The target is an acylphosphatase from Parafilimonas.

Target sequence: MGVTAKHIIIKGKVQGVFFRKYAKQKATELGLSGWVKNIISGDVEMFAQGNKEAVIELLEWCRQGSPAANVEKVESRDAAADTNLSNFSVHYD

Starting binder: DKKEVLRDGDVRLIIIKYKNGRYLIEFVSEEYGDKVDVRAEVRDGKLFAIFTFEDGSTLEFNVNKFKSKQDLIKAVKKEIEKVLNQ

Here is the predicted structure of the unmutated complex.
Amino acid sequence: MGVTAKHIIIKGKVQGVFFRKYAKQKATELGLSGWVKNIISGDVEMFAQGNKEAVIELLEWCRQGSPAANVEKVESRDAAADTNLSNFSVHYD
Amino acid sequence: DKKEVLRDGDVRLIIIKYKNGRYLIEFVSEEYGDKVDVRAEVRDGKLFAIFTFEDGSTLEFNVNKFKSKQDLIKAVKKEIEKVLNQ
């Protein structure tokens, strides 16, 4: 009954292209919880948790991103699950 | 770092200036937030907020041209509504 949690950095032309909107839609469709936000580097930062296969599917989606995105690299690392998260949301700094 | 939050009703524009001279701009609206995205761009020392709509069209605002932050958010809201409520 393990929850897979990942911290993800998406690099490329990924801000201002609806990346976070599509990421929220995809993660929600997959039953995942977490968040996605723009960060100062120009990258998109994401935390996603839930079923292992669903997290892997989200990571594969991130390689394509939104229609207008140009994703150059997706970096991920294992993360601790956050039991306080029950949905997937867009965060703002 | 300096963060400003501009609000006109449902619409918020969040502008963050970092010490290294980079900017982050966010547009938040319950009504319009899914229909537009925004990014910051600096051109010759002037800050632009660049809005993109789902059809790929864009609106640009030179943030530095506005005399007040209230004038800026009113202009942003007006032009976004004009595009989306046609």
């Amino acid at each position: 009954m393990g929850v897979t949690a990942k911290h993800i950095i998406i690099k490329g032309k990924v801000q201002g292209v609806f990346f976070r909107k599509y990421a929220k839609q995809k993660a929600t469709e997959l039953g995942l919880s977490g968040w996605v936000k723009n960060i100062i580097s120009g990258d998109v930062e994401m935390f996603a948790q839930g079923n292992k296969e669903a997290v892997i599917e989200l990571l594969e989606w991130c390689r394509q991103g939104s229609p207008a995105a140009n994703v150059e690299k997706v970096e991920s690392r294992d993360a601790a699950a956050d039991t306080n998260l029950s949905n997937f949301s867009v965060h703002y700094d | 770092d300096k963060k400003e939050v501009l609000r006109d009703g449902d619409v918020r524009l969040i502008i963050i200036k970092y010490k290294n001279g980079r900017y982050l701009i966010e547009f938040v609206s319950e009504e319009y937030g899914d229909k537009v995205d925004v990014r910051a761009e600096v051109r010759d020392g002037k800050l632009f907020a660049i809005f993109t709509f789902e059809d790929g069209s864009t609106l640009e605002f030179n943030v530095n041209k506005f005399k007040s932050k209230q004038d800026l958010i009113k202009a942003v809201k007006k032009e976004i509504e004009k595009v989306l409520n046609q």

All structures and changes in binding described here come from computation, not from measurement.

The first candidate makes the edits I16H, Y23W and D37F. Binder I16 rests against target D93, and Y23 grazes target I40. Binder D37 hydrogen-bonds to the target backbone at G16, V17 and F18 and forms a salt bridge with target R20. The combination is predicted to be strongly deleterious. No reliable pose emerges, plausibly because phenylalanine cannot supply the polar contacts of D37.

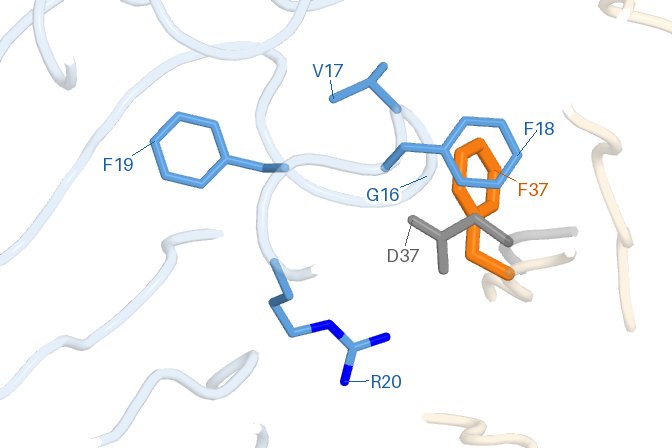
D37F beside target residues G16 to R20, with the old side chain gray, the new one orange and the target blue. Each close-up shows one of several predicted models, with close polar atoms joined by dashes; the text goes by what most predictions agree on, which may be fewer bonds.

The second candidate combines I16L, D34E and D37N, again changing the binder's contacts with D93 and the G16 loop, while the backbone of D34 hydrogen-bonds to target K21. It scores far below the baseline, still the starting design, and cannot be placed with confidence. Asparagine is shaped like aspartate but uncharged, so the site may need the charge itself.

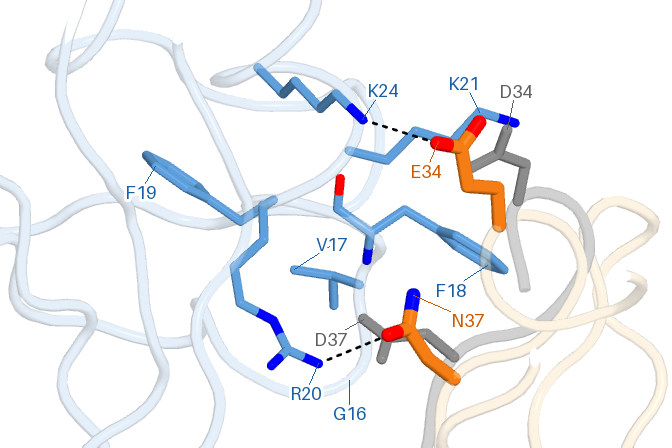
D37N and D34E near target residues G16 to K21.

Next come K3L, V36I and F53M. Binder K3 brushes target D93, while V36 and F53 brush target F18. The set is predicted to be deleterious. The light F18 contacts survive, but L3 loses D93 and binder L24 slips off target N38. Removing a positive charge near an aspartate may contribute.

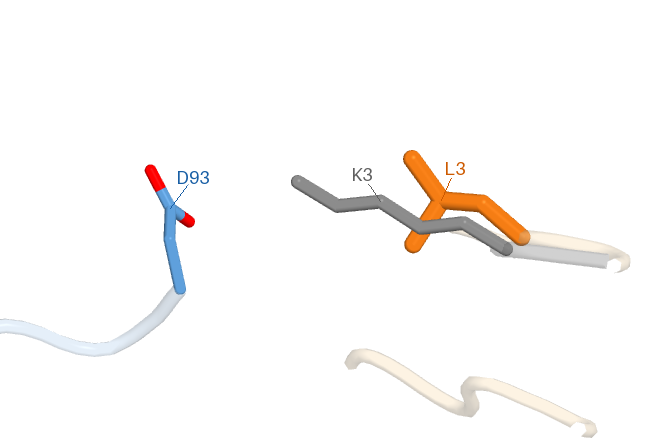
K3L near target D93.

I16T alone shrinks a side chain that lies against target D93. The edit is predicted to be neutral and is not kept. T16 has no stable contact with the target, which suggests that the isoleucine's packing adds little.

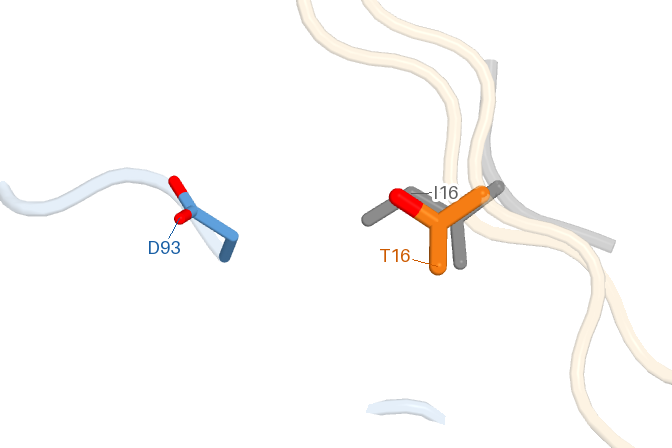
I16T near target D93.

The fifth candidate joins I16T with E26D and K46E. Binder E26 forms a salt bridge with target R20 and packs against target Y92, while K46 has no lasting contact. This scores above the baseline, and all three edits carry forward. D26 keeps both contacts, binder L24 gains target I39, and binder D37 loses its hydrogen bond to G16. Since I16T alone is neutral, the gain probably involves one of the other edits; a shorter acid might let the binder's strand settle closer.

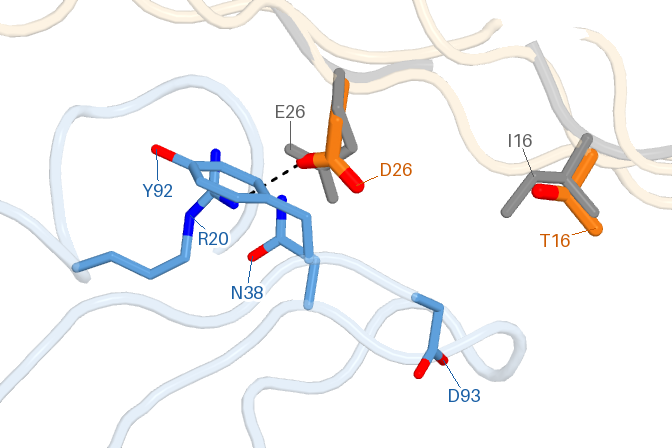
E26D and I16T with target R20, N38, Y92 and D93.

D26I, V28I and T52V follow. Binder D26 pairs with target R20 and, like V28, lies against target Y92; T52 skims target G16 and F18. The candidate scores far below the new baseline. Its pose is uncertain, and a likely cause is that isoleucine leaves R20 without one of its acidic partners.

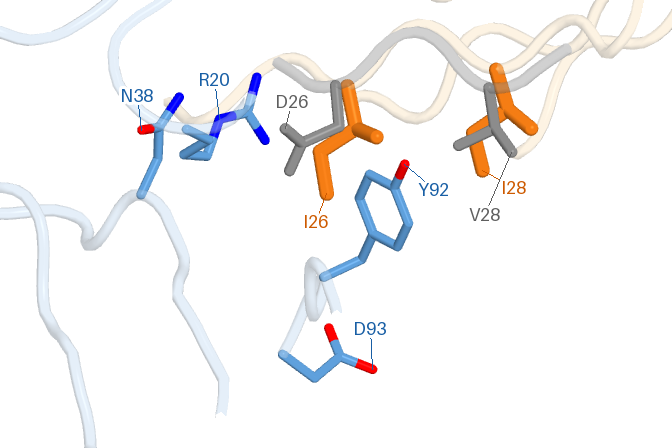
D26I and V28I with target R20, N38, Y92 and D93.

The seventh candidate has D26E, F27L and V36L. Besides the R20 partner, it changes binder F27, at the edge of target Y92, and V36, at the edge of target F18. It is predicted to be strongly deleterious. Yet E26 keeps its contacts, L36 still grazes F18, and D37 regains its bond to G16, with only the faint contact at position 27 lost. These contacts do not explain so large a drop.

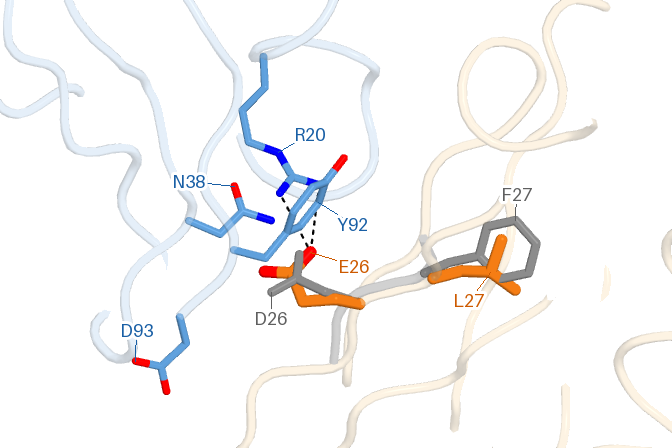
D26E and F27L with target R20, N38, Y92 and D93.

L24Q, D26N and V28D alter three outward-facing residues of one binder strand. L24 lies against target N38 and I39, D26 against R20 and Y92, and V28 against Y92. The result scores far below the baseline, with no dependable pose. Two nonpolar contacts turn polar just as a salt bridge loses its charge, and any of these could be responsible.

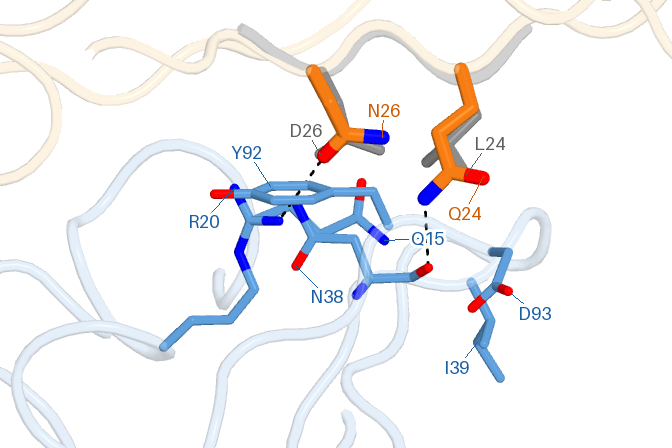
L24Q and D26N with target R20, N38, I39 and Y92.

L47P changes a binder strand residue that has no steady contact with the target. It is predicted to be beneficial and joins the baseline. P47 makes no steady contact either, so the interface offers no explanation. Proline restricts the backbone and might subtly adjust the binder's shape.

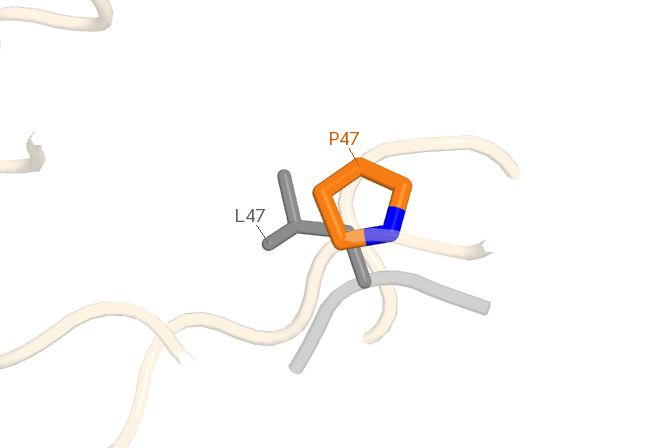
L47P, with no target residue near enough to be drawn.

The tenth candidate carries Y18V, R22V and D26G. Binder Y18 and R22 both press on target I40, and D26 contacts target R20 and Y92. These edits are predicted to be strongly deleterious. Both valines still reach I40, but G26 has no salt bridge and only skims Y92. That loss is the most visible explanation, though the smaller valines may also cover I40 less well.

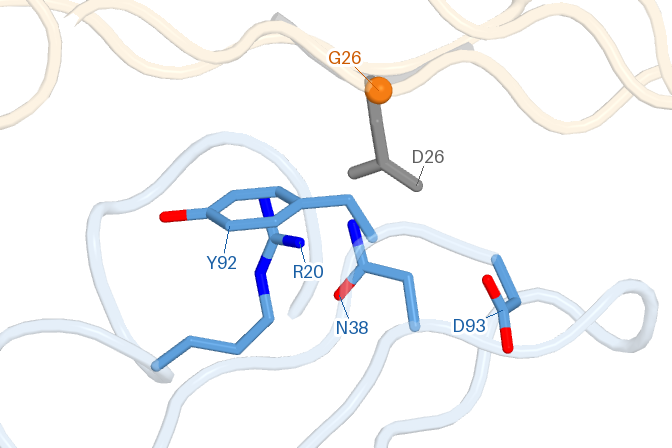
D26G with target R20, N38, Y92 and D93.

R22I, D37V and T52H come next. Binder R22 meets target I40, D37 holds R20 and the backbone of V17 and F18, and T52 lightly touches G16 and F18. The candidate scores far below the baseline and has no trustworthy pose. Valine can neither accept side-chain hydrogen bonds nor balance an arginine, so D37V is the leading suspect.

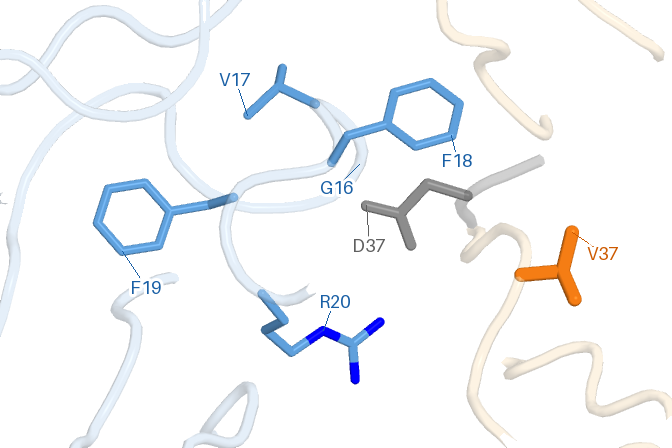
D37V near target residues G16 to R20, with the variant laid onto the earlier design's pose.

In the twelfth candidate the edits are L24S, T52Y and D71E. Binder L24 covers target N38 and I39, T52 borders G16 and F18, and D71, in the binder's helix, has no stable contact. The effect is predicted to be strongly deleterious. Y52 packs against G16, but S24 merely brushes I40 and D93, and binder R22 loses its packing on I40. Serine is probably too small to fill the leucine's place.

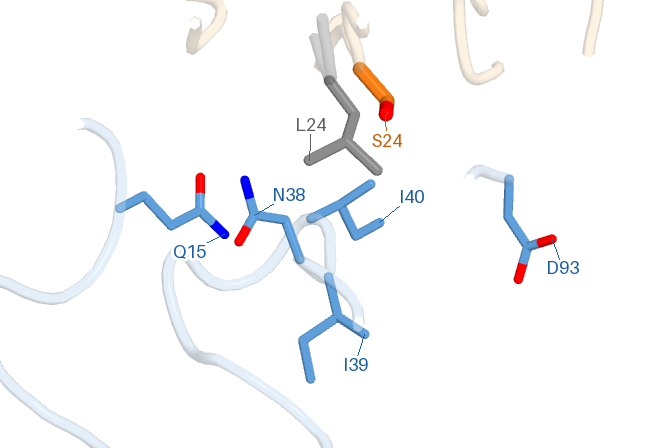
L24S with target N38, I39, I40 and D93.

K3V, V28N and K35R are tried together. Binder K3 grazes target Y92 and D93, V28 sits against Y92, and K35 grazes F18. They score far below the baseline. V3 loses contact, N28 hardly reaches Y92, and R35 still grazes F18, while binder T52 gains a hydrogen bond to the G16 backbone. Poorer nonpolar cover for the tyrosine ring may outweigh that bond.

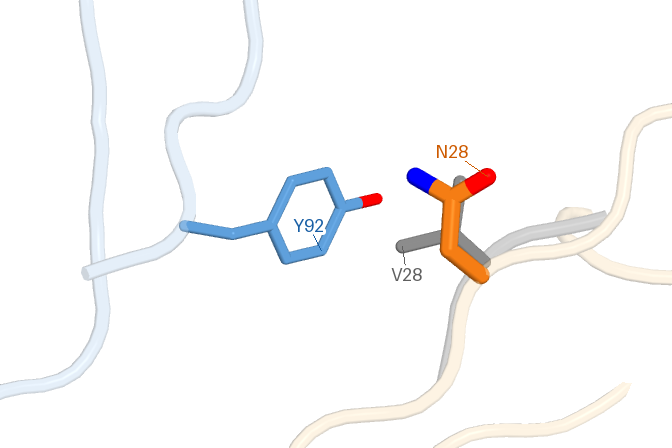
V28N near target Y92.

The fourteenth candidate brings K3I, L24D and D37S, at binder positions facing target Y92 and D93, N38 and I39, and the G16 loop with R20, respectively. It is predicted to be strongly deleterious, and no confident placement is found. Serine is shorter than aspartate and uncharged, and D24 puts a charge where leucine packed. Every replacement of D37 so far accompanies an uncertain pose, although none is tested alone.

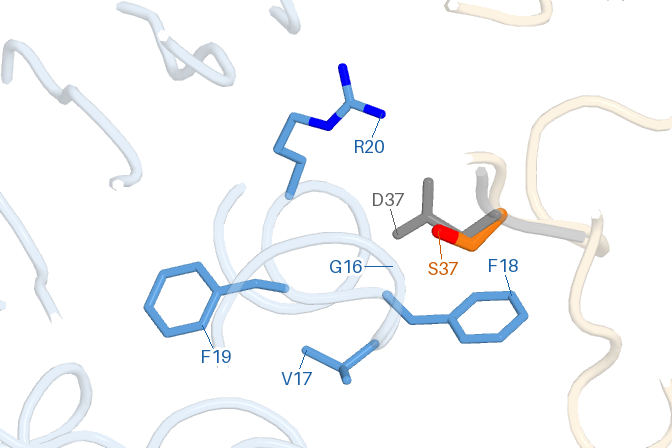
D37S near target residues G16 to R20.

D1S, L6V and R39Y are next. Binder D1 and L6 have no lasting target contacts, whereas R39 lies against target Q15 and G16. The candidate scores above the baseline, and all three edits are adopted. Y39 keeps both contacts, and binder T52 gains a hydrogen bond to the G16 backbone. A flat, uncharged ring may suit this loop, near target K13, better than arginine does, but the edits cannot be credited separately.

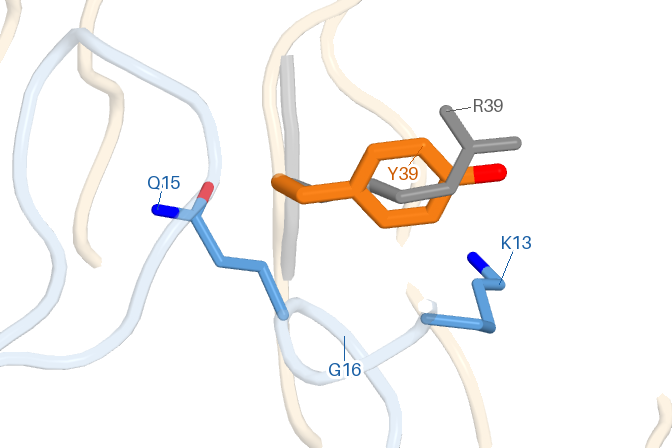
R39Y with target K13, Q15 and G16.

D34E alone lengthens the binder residue whose backbone hydrogen-bonds to target K21. The change is predicted to be neutral, and the baseline stands. E34 keeps the bond, as expected for a contact made through the main chain. This also makes D34E an unlikely cause of the second candidate's drop.

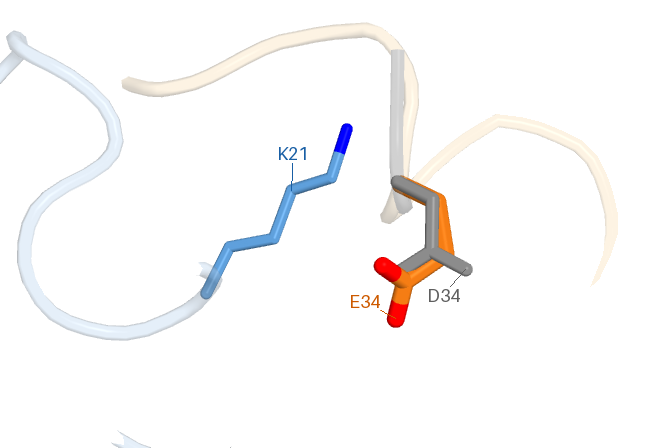
D34E near target K21.

The seventeenth candidate combines L24M, F53M and E54Y. Binder L24 now spans target N38, I39 and I40, F53 skims target F18, and E54 packs against F18 while forming a salt bridge with K21. It scores below the baseline. Both methionines preserve their contacts and binder T52 gains packing on F18, but Y54 only grazes F18 and cannot form the salt bridge, which probably explains the decline.

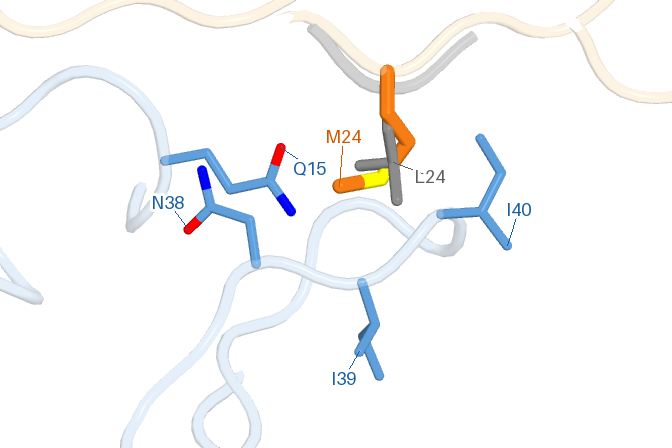
L24M with target Q15, N38, I39 and I40.

The best design is the fifteenth candidate, which carries D1S, L6V, I16T, E26D, R39Y, K46E and L47P. It scores far above the starting design, and its interface is predicted with confidence.

Final binder: SKKEVVRDGDVRLIITKYKNGRYLIDFVSEEYGDKVDVYAEVRDGEPFAIFTFEDGSTLEFNVNKFKSKQDLIKAVKKEIEKVLNQ

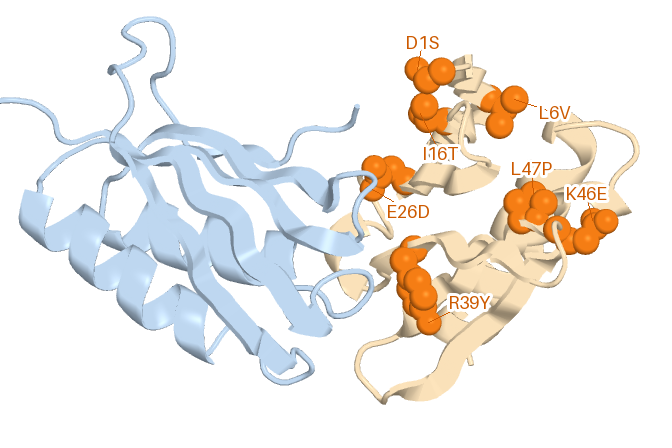
The final complex, with the target pale blue, the binder pale orange and the side chains that differ from the start as orange spheres.

The predictions favor a binder that meets the target's basic residues with acids. Binder D37 appears central, accepting hydrogen bonds from the backbone of G16, V17 and F18 while pairing with R20. D26 gives R20 a second partner, and E54 pairs with K21 beside F18.

Around these charges, the models favor close packing: leucine at binder position 24 against target N38 to I40, Y18 and R22 against I40, V28 and I14 against Y92, K3 against D93, and Y39 against Q15 and G16. Binder T52 adds a hydrogen bond to the G16 backbone. Positions 16 and 34 tolerate the single edits tried, and proline is favored at 47 despite making no steady contact.

The changes to avoid are removing the acids at 26, 37 or 54, and placing small or polar side chains at 24 or 28. Each of these was tried only alongside other edits, so the advice rests on patterns among the predictions and on the contacts lost.